The target was a DUF2849 domain-containing protein from Hyphomicrobiales.

Target sequence: MKVITANRLTDGIVVFLGRSHRWVEDIDDVTALEEDAAVEAALAAAERDVANREVVEPYAIDVRAENGGLVPVKLREAIRAKGPTVRLDLGKQAEGAAKVDTAA

Starting minibinder sequence: SFIIDFLRNVALNPAVPVDEAFDIIEENYIELHRNGELSEEILDDLVDIQYIALLRAGDAPGWTKEDIKAIMREHLQ

The predicted pose of the binder on its target:
Amino acid sequence: MKVITANRLTDGIVVFLGRSHRWVEDIDDVTALEEDAAVEAALAAAERDVANREVVEPYAIDVRAENGGLVPVKLREAIRAKGPTVRLDLGKQAEGAAKVDTAA
Amino acid sequence: SFIIDFLRNVALNPAVPVDEAFDIIEENYIELHRNGELSEEILDDLVDIQYIALLRAGDAPGWTKEDIKAIMREHLQ
């Protein structure tokens, strides 16, 4: 299973391509893509969002289903999806490049 | 340690594509855990190395080292 991830241009927050072609901050709000053709179509559509200055660097990542949510297979992507655990004033507590945060 | 020096060089070397650097770091992290070689000192070094790679990728600086360590431990479950 795969999802499309990117960074939102305006604030650098890690986002995932959700249903109805909406970029969401919570990976658990995404329906994973199971077919290569669907992944290719989603990536092509995401490149239009790059051209429209909505996101940067969209790419596909592998995920597995766990406890009703999606868990990235690779460590890098697991870090991106969870965000800083102590930045409670940010959406999903995930924060992309550009912002400084503190740890608990 | 030799492996920590190697991984630090992988993370810092701009000639290594950043996605490849992440894969190399993760592979060695899992192997060290599997072999019972993941001391707290080694884990702290790997957190630093992971942070360097995240900075190169533009995924930080909103992350703290303690956040990265917690996520790395959870990933082994």

All structures and effects on binding were computed, not measured.

The first mutant, V18I/Y29F/W63Y, came out ahead of the starting binder in the prediction and became the incumbent. In a binder loop, W63 had rested against target I79, R80, G83 and P84. Tyrosine kept most of that packing and added hydrogen bonds to the backbone of target I79 and R80. On binder helix 2, F29 still lay against target L75, while position 18 had no lasting contact before or after. The pose shifted, and binder H75 lost touch with target K74. The new hydrogen bonds may have helped, but no substitution was tested alone.

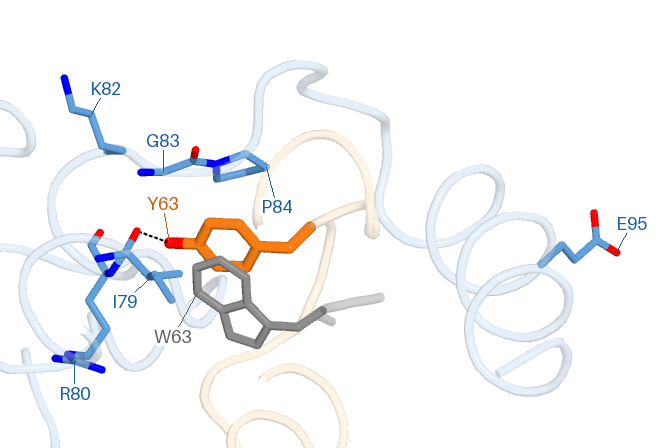
W63Y is shown with the old side chain in gray, the new one in orange, and target residues including I79, R80, G83 and P84 in blue. In every panel, a dashed line is a polar contact in that particular model; some don't hold up in repeat predictions, and the text doesn't count them.

D59G was predicted to be very damaging. The aspartate, in a binder loop, had formed salt bridges with target R76 and R80, whereas glycine made no stable contact. Losing a negative charge beside two arginines was the likely cost, perhaps along with a floppier loop.

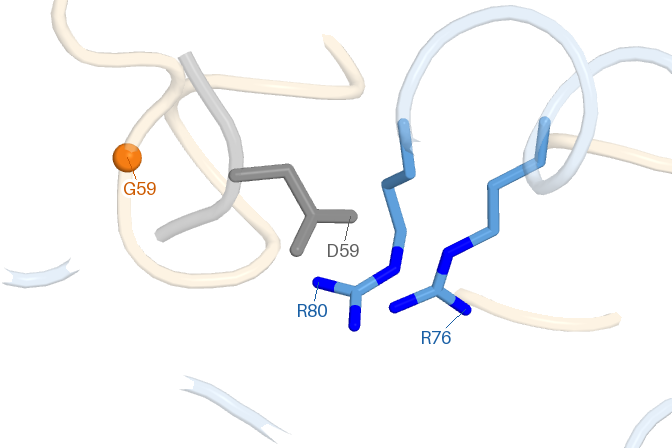
D59G is shown beside target R76 and R80.

With F22Y/F29V/D67L, predicted binding was much weaker than the incumbent's. Binder F22 and F29 had leaned on target R76 and L75, respectively, and D67 on binder helix 4 had hydrogen-bonded to target T85. The mutant could not be placed reliably on the target, and the loss could not be assigned to any one substitution.

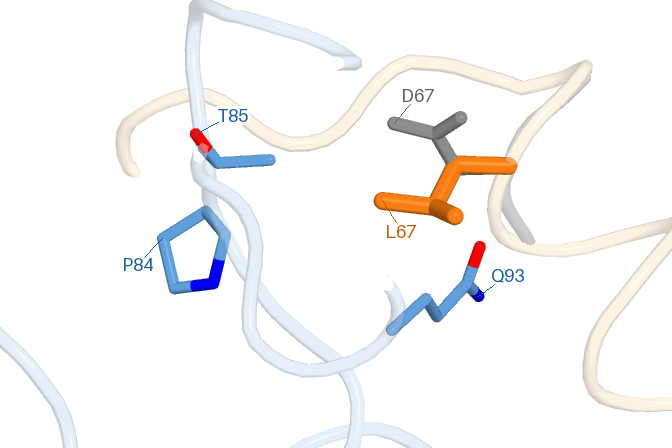
D67L appears with target P84, T85 and Q93.

H75D, on binder helix 4, fell far behind in the prediction. Both histidine and aspartate touched target L75, so the contacts did not explain the drop. A small, charged carboxylate may simply have been a poor neighbor for a hydrophobic leucine.

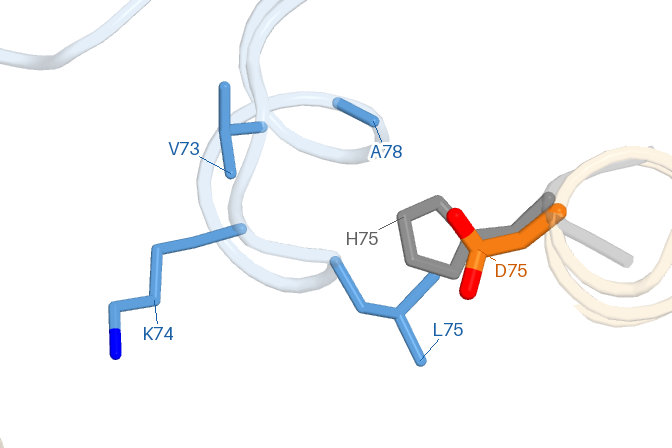
H75D is drawn with target V73, K74, L75 and A78.

Predicted binding was sharply reduced by E26T. From binder helix 2, the glutamate had lain along target K74 and L75 and hydrogen-bonded to the backbone of that leucine. The mutant had no dependable binding pose. Threonine, shorter and branched near the main chain, probably could not span the same gap.

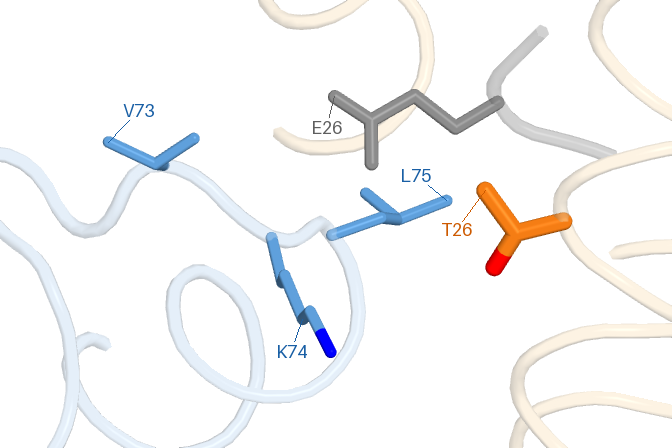
E26T is shown near target V73, K74 and L75.

M72F was predicted to diminish binding greatly. The methionine on binder helix 4 had contacted target L75; phenylalanine reached target I79 as well, and the pose moved. A rigid ring may have forced an adjustment that flexible methionine did not require. An added contact need not mean a better fit.

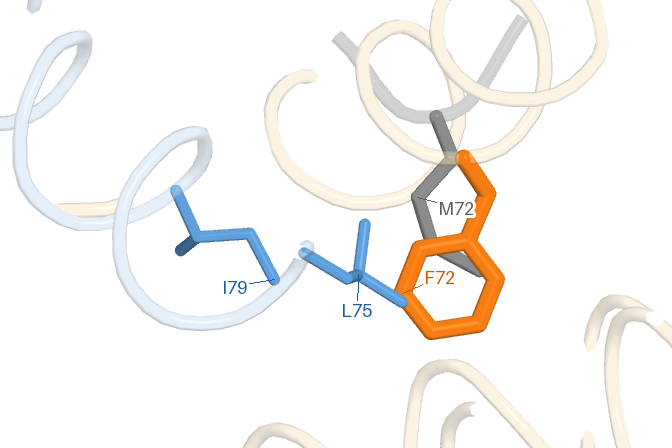
M72F appears alongside target L75 and I79.

For H75K, predicted binding was weaker. Lysine gave up the histidine's packing against target L75, gained a hydrogen bond to the backbone of target V73, and brought its positive charge near target R64. Repulsion and lost packing plausibly outweighed the new bond.

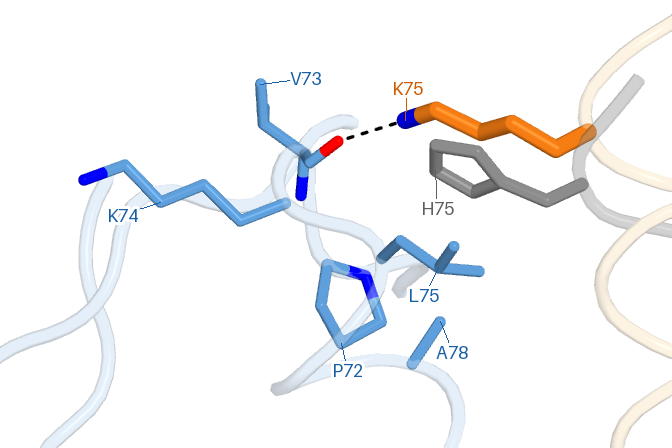
H75K is drawn with target P72, V73, K74, L75 and A78.

The mutant F22I came out far behind the incumbent in the prediction. Isoleucine on binder helix 2 still met target R76, and binder H75 even regained contact with target K74. The contacts alone gave no reason for the loss, though a flat aromatic ring can lie against arginine's charged group in a way that a branched aliphatic chain cannot.

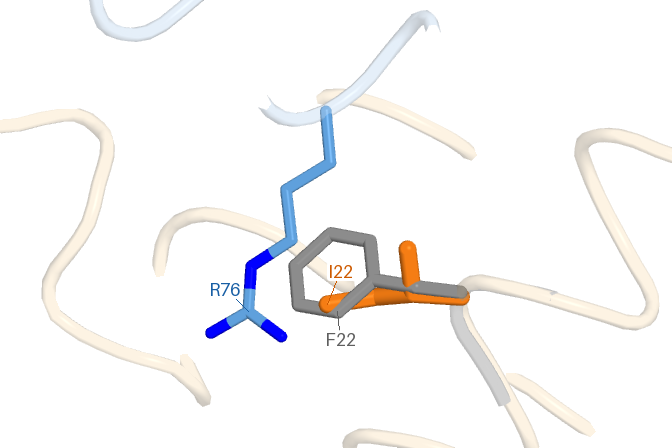
F22I is shown beside target R76, with the old binder laid onto the new pose.

F22N reduced predicted binding, though less severely than F22I. Asparagine also stayed against target R76. Since a planar, polar amide cost less than isoleucine, this position may have depended more on a flat shape than on hydrophobicity alone.

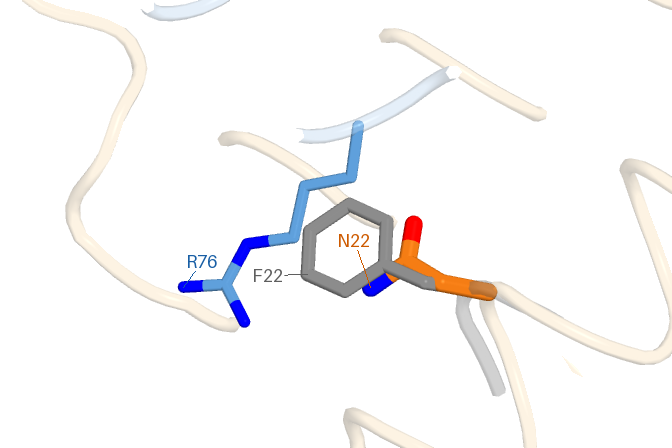
F22N appears next to target R76.

F29R/H75D was predicted to be highly damaging. Binder F29 and H75 had both bordered target L75, from helices 2 and 4, and no trustworthy pose emerged with charges in their place. H75D had already been very costly alone, so the effect of F29R remained unknown.

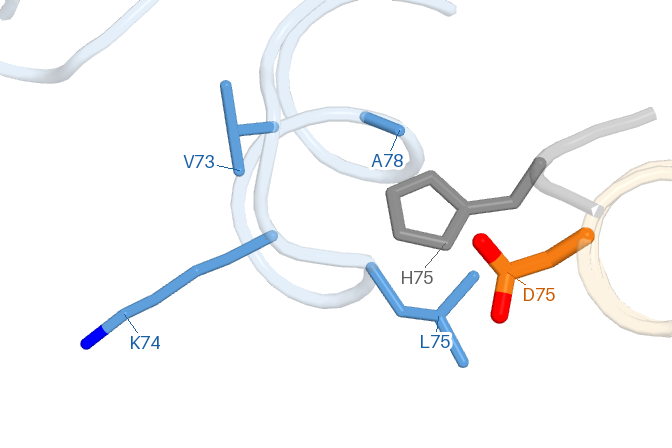
The H75D substitution of this pair is shown with target V73, K74, L75 and A78.

P61K was predicted to boost binding, and this mutant became the incumbent. The proline, in a binder loop, had only grazed target P84. Lysine formed a hydrogen bond to the backbone of target D11, while binder Y63 lost its bond to the backbone of target R80. Reaching a new part of the target may have more than repaid that loss, and removing proline may also have let the loop adjust.

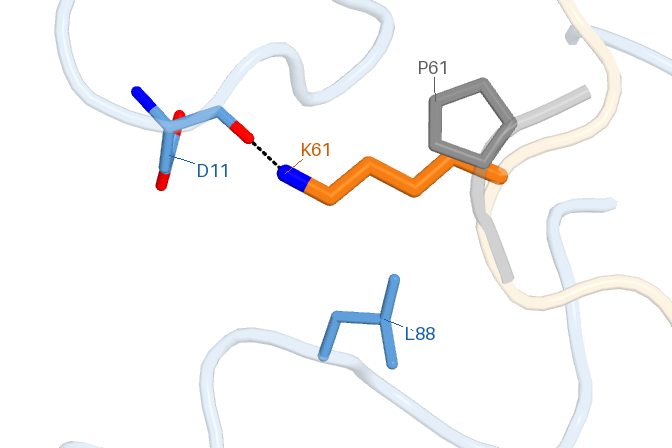
P61K is drawn with target D11 and L88.

L46V, on binder helix 3, came out behind the new incumbent in the prediction. Neither leucine nor valine engaged the target consistently, but binder D67 stopped packing against target T85. The effect was presumably indirect: valine is smaller and less suited to helices, and may have altered the fold supporting the interface.

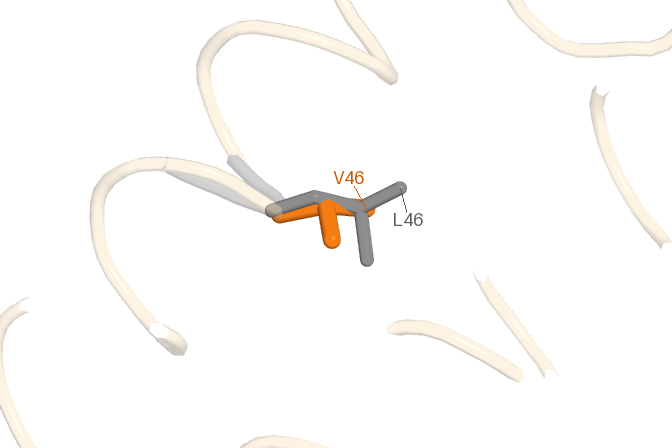
L46V is shown with the old binder laid onto the new pose and no target residue near enough to draw.

Predicted binding was far weaker with D23Y/H75I. D23 on binder helix 2 had formed a salt bridge with target K74, and tyrosine offered no lasting contact in return. Binder I75 remained against target L75, as histidine had. The missing charge pair was a plausible cause, but other replacements of binder H75 had been costly alone, so either substitution could have contributed.

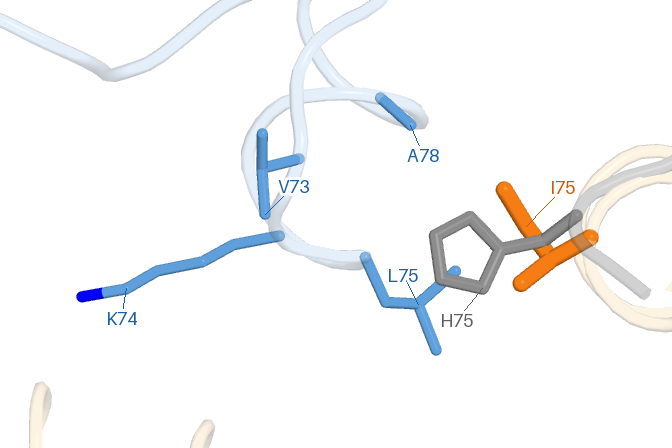
H75I appears with target V73, K74, L75 and A78.

F6R/L55E was predicted to be advantageous and was carried forward as the incumbent. Positions 6 and 55, on binder helices 1 and 3, had no persistent target contact before or after, so the contacts left the gain unexplained. Both substitutions exchanged a hydrophobic side chain for a charged one, which might have suited the binder's surface, but their effects were not separated.

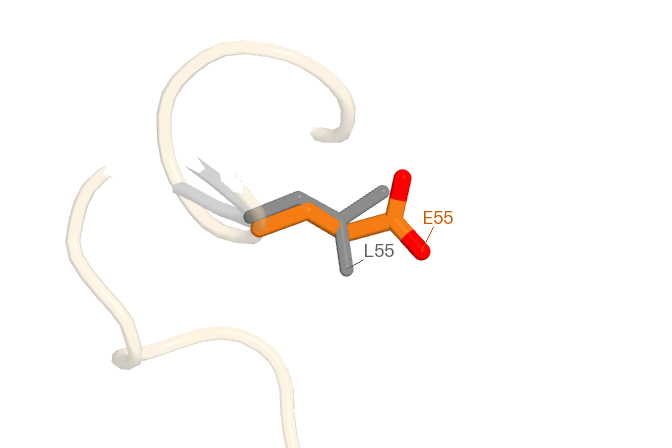
L55E is shown with no target residue close enough to be drawn.

Y63N/H75Q greatly diminished predicted binding. In the incumbent, binder Y63 lay against target I79, G83 and P84 and hydrogen-bonded to the backbone of the first two; asparagine merely brushed these residues. Binder Q75 kept the contact with target L75 and bonded to the backbone of target P72, but lacked the contact that histidine by now made with target K74. Binder D67 also lost its packing and backbone hydrogen bond with target T85. The loop's loosened hold probably mattered, although neither substitution was isolated.

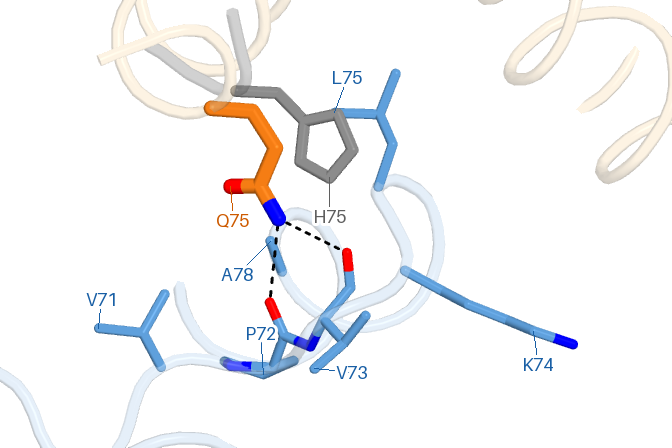
H75Q is drawn with target residues including P72, K74 and L75.

The prediction put D67S/M72W far behind the incumbent. Binder D67 had held target T85 through hydrogen bonds and packing, and binder M72 had sat against target L75. No convincing pose was found for the mutant. Tryptophan may have been too bulky, consistent with M72F, but the shorter, uncharged serine could also have been responsible.

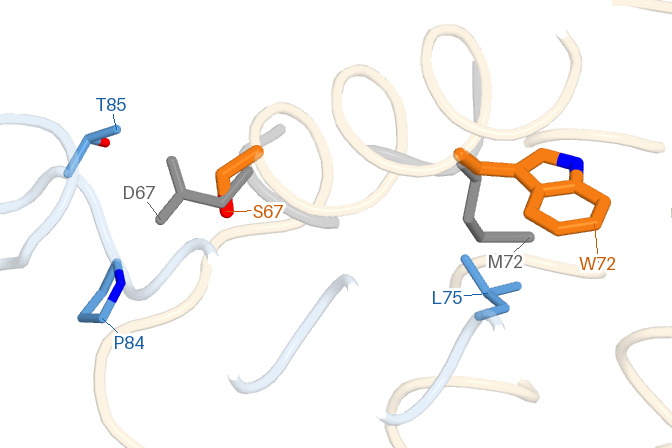
D67S/M72W is shown with target L75, P84 and T85, the mutant laid onto the earlier design's pose.

E74I was predicted to be tolerated, with binding essentially unchanged, and the incumbent was retained. The glutamate on binder helix 4 had formed a salt bridge with target K82, while isoleucine made no regular contact. That bridge apparently contributed little, as is common when water competes for both charges.

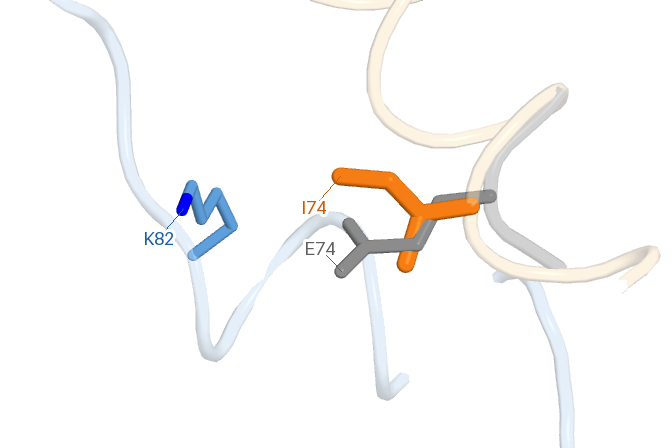
E74I appears beside target K82.

The best design overall carried F6R/V18I/Y29F/L55E/P61K/W63Y. It came out far ahead of the starting binder in the prediction, with a confidently modelled interface.

Final sequence: SFIIDRLRNVALNPAVPIDEAFDIIEENFIELHRNGELSEEILDDLVDIQYIALERAGDAKGYTKEDIKAIMREHLQ

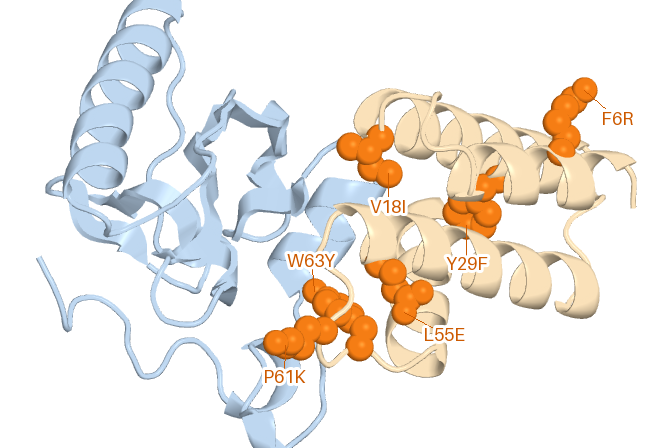
The whole final complex is shown with the target in pale blue, the binder in pale orange, and side chains that differ from the start as orange spheres.

The predictions favored a binder that covered the target's hydrophobic L75 and I79 and met the nearby positive charges with acidic side chains. Binder F29, M72 and H75 surrounded target L75, while binder Q50, L54, I68 and I71, none of them varied, covered target I79. Single substitutions argued most strongly for keeping binder D59 opposite target R76 and R80, the long E26 reaching the backbone of target L75, an aromatic F22 against target R76, and methionine and histidine at binder positions 72 and 75. Binder D19, D23 and D67 paired with target R76, K74 and T85, respectively, though their individual worth was not established. The salt bridge from binder E74 appeared dispensable.

In the binder loop, the predictions favored lysine at 61 and, as part of a combined change, tyrosine at 63, both able to hydrogen-bond to the target backbone. Away from the interface, they favored binder R6 and E55 together and leucine over valine at 46. They disfavored shortening and neutralizing binder E26 or D59, removing the ring at binder position 22, putting a bulky ring at 72, or placing either charge at 75.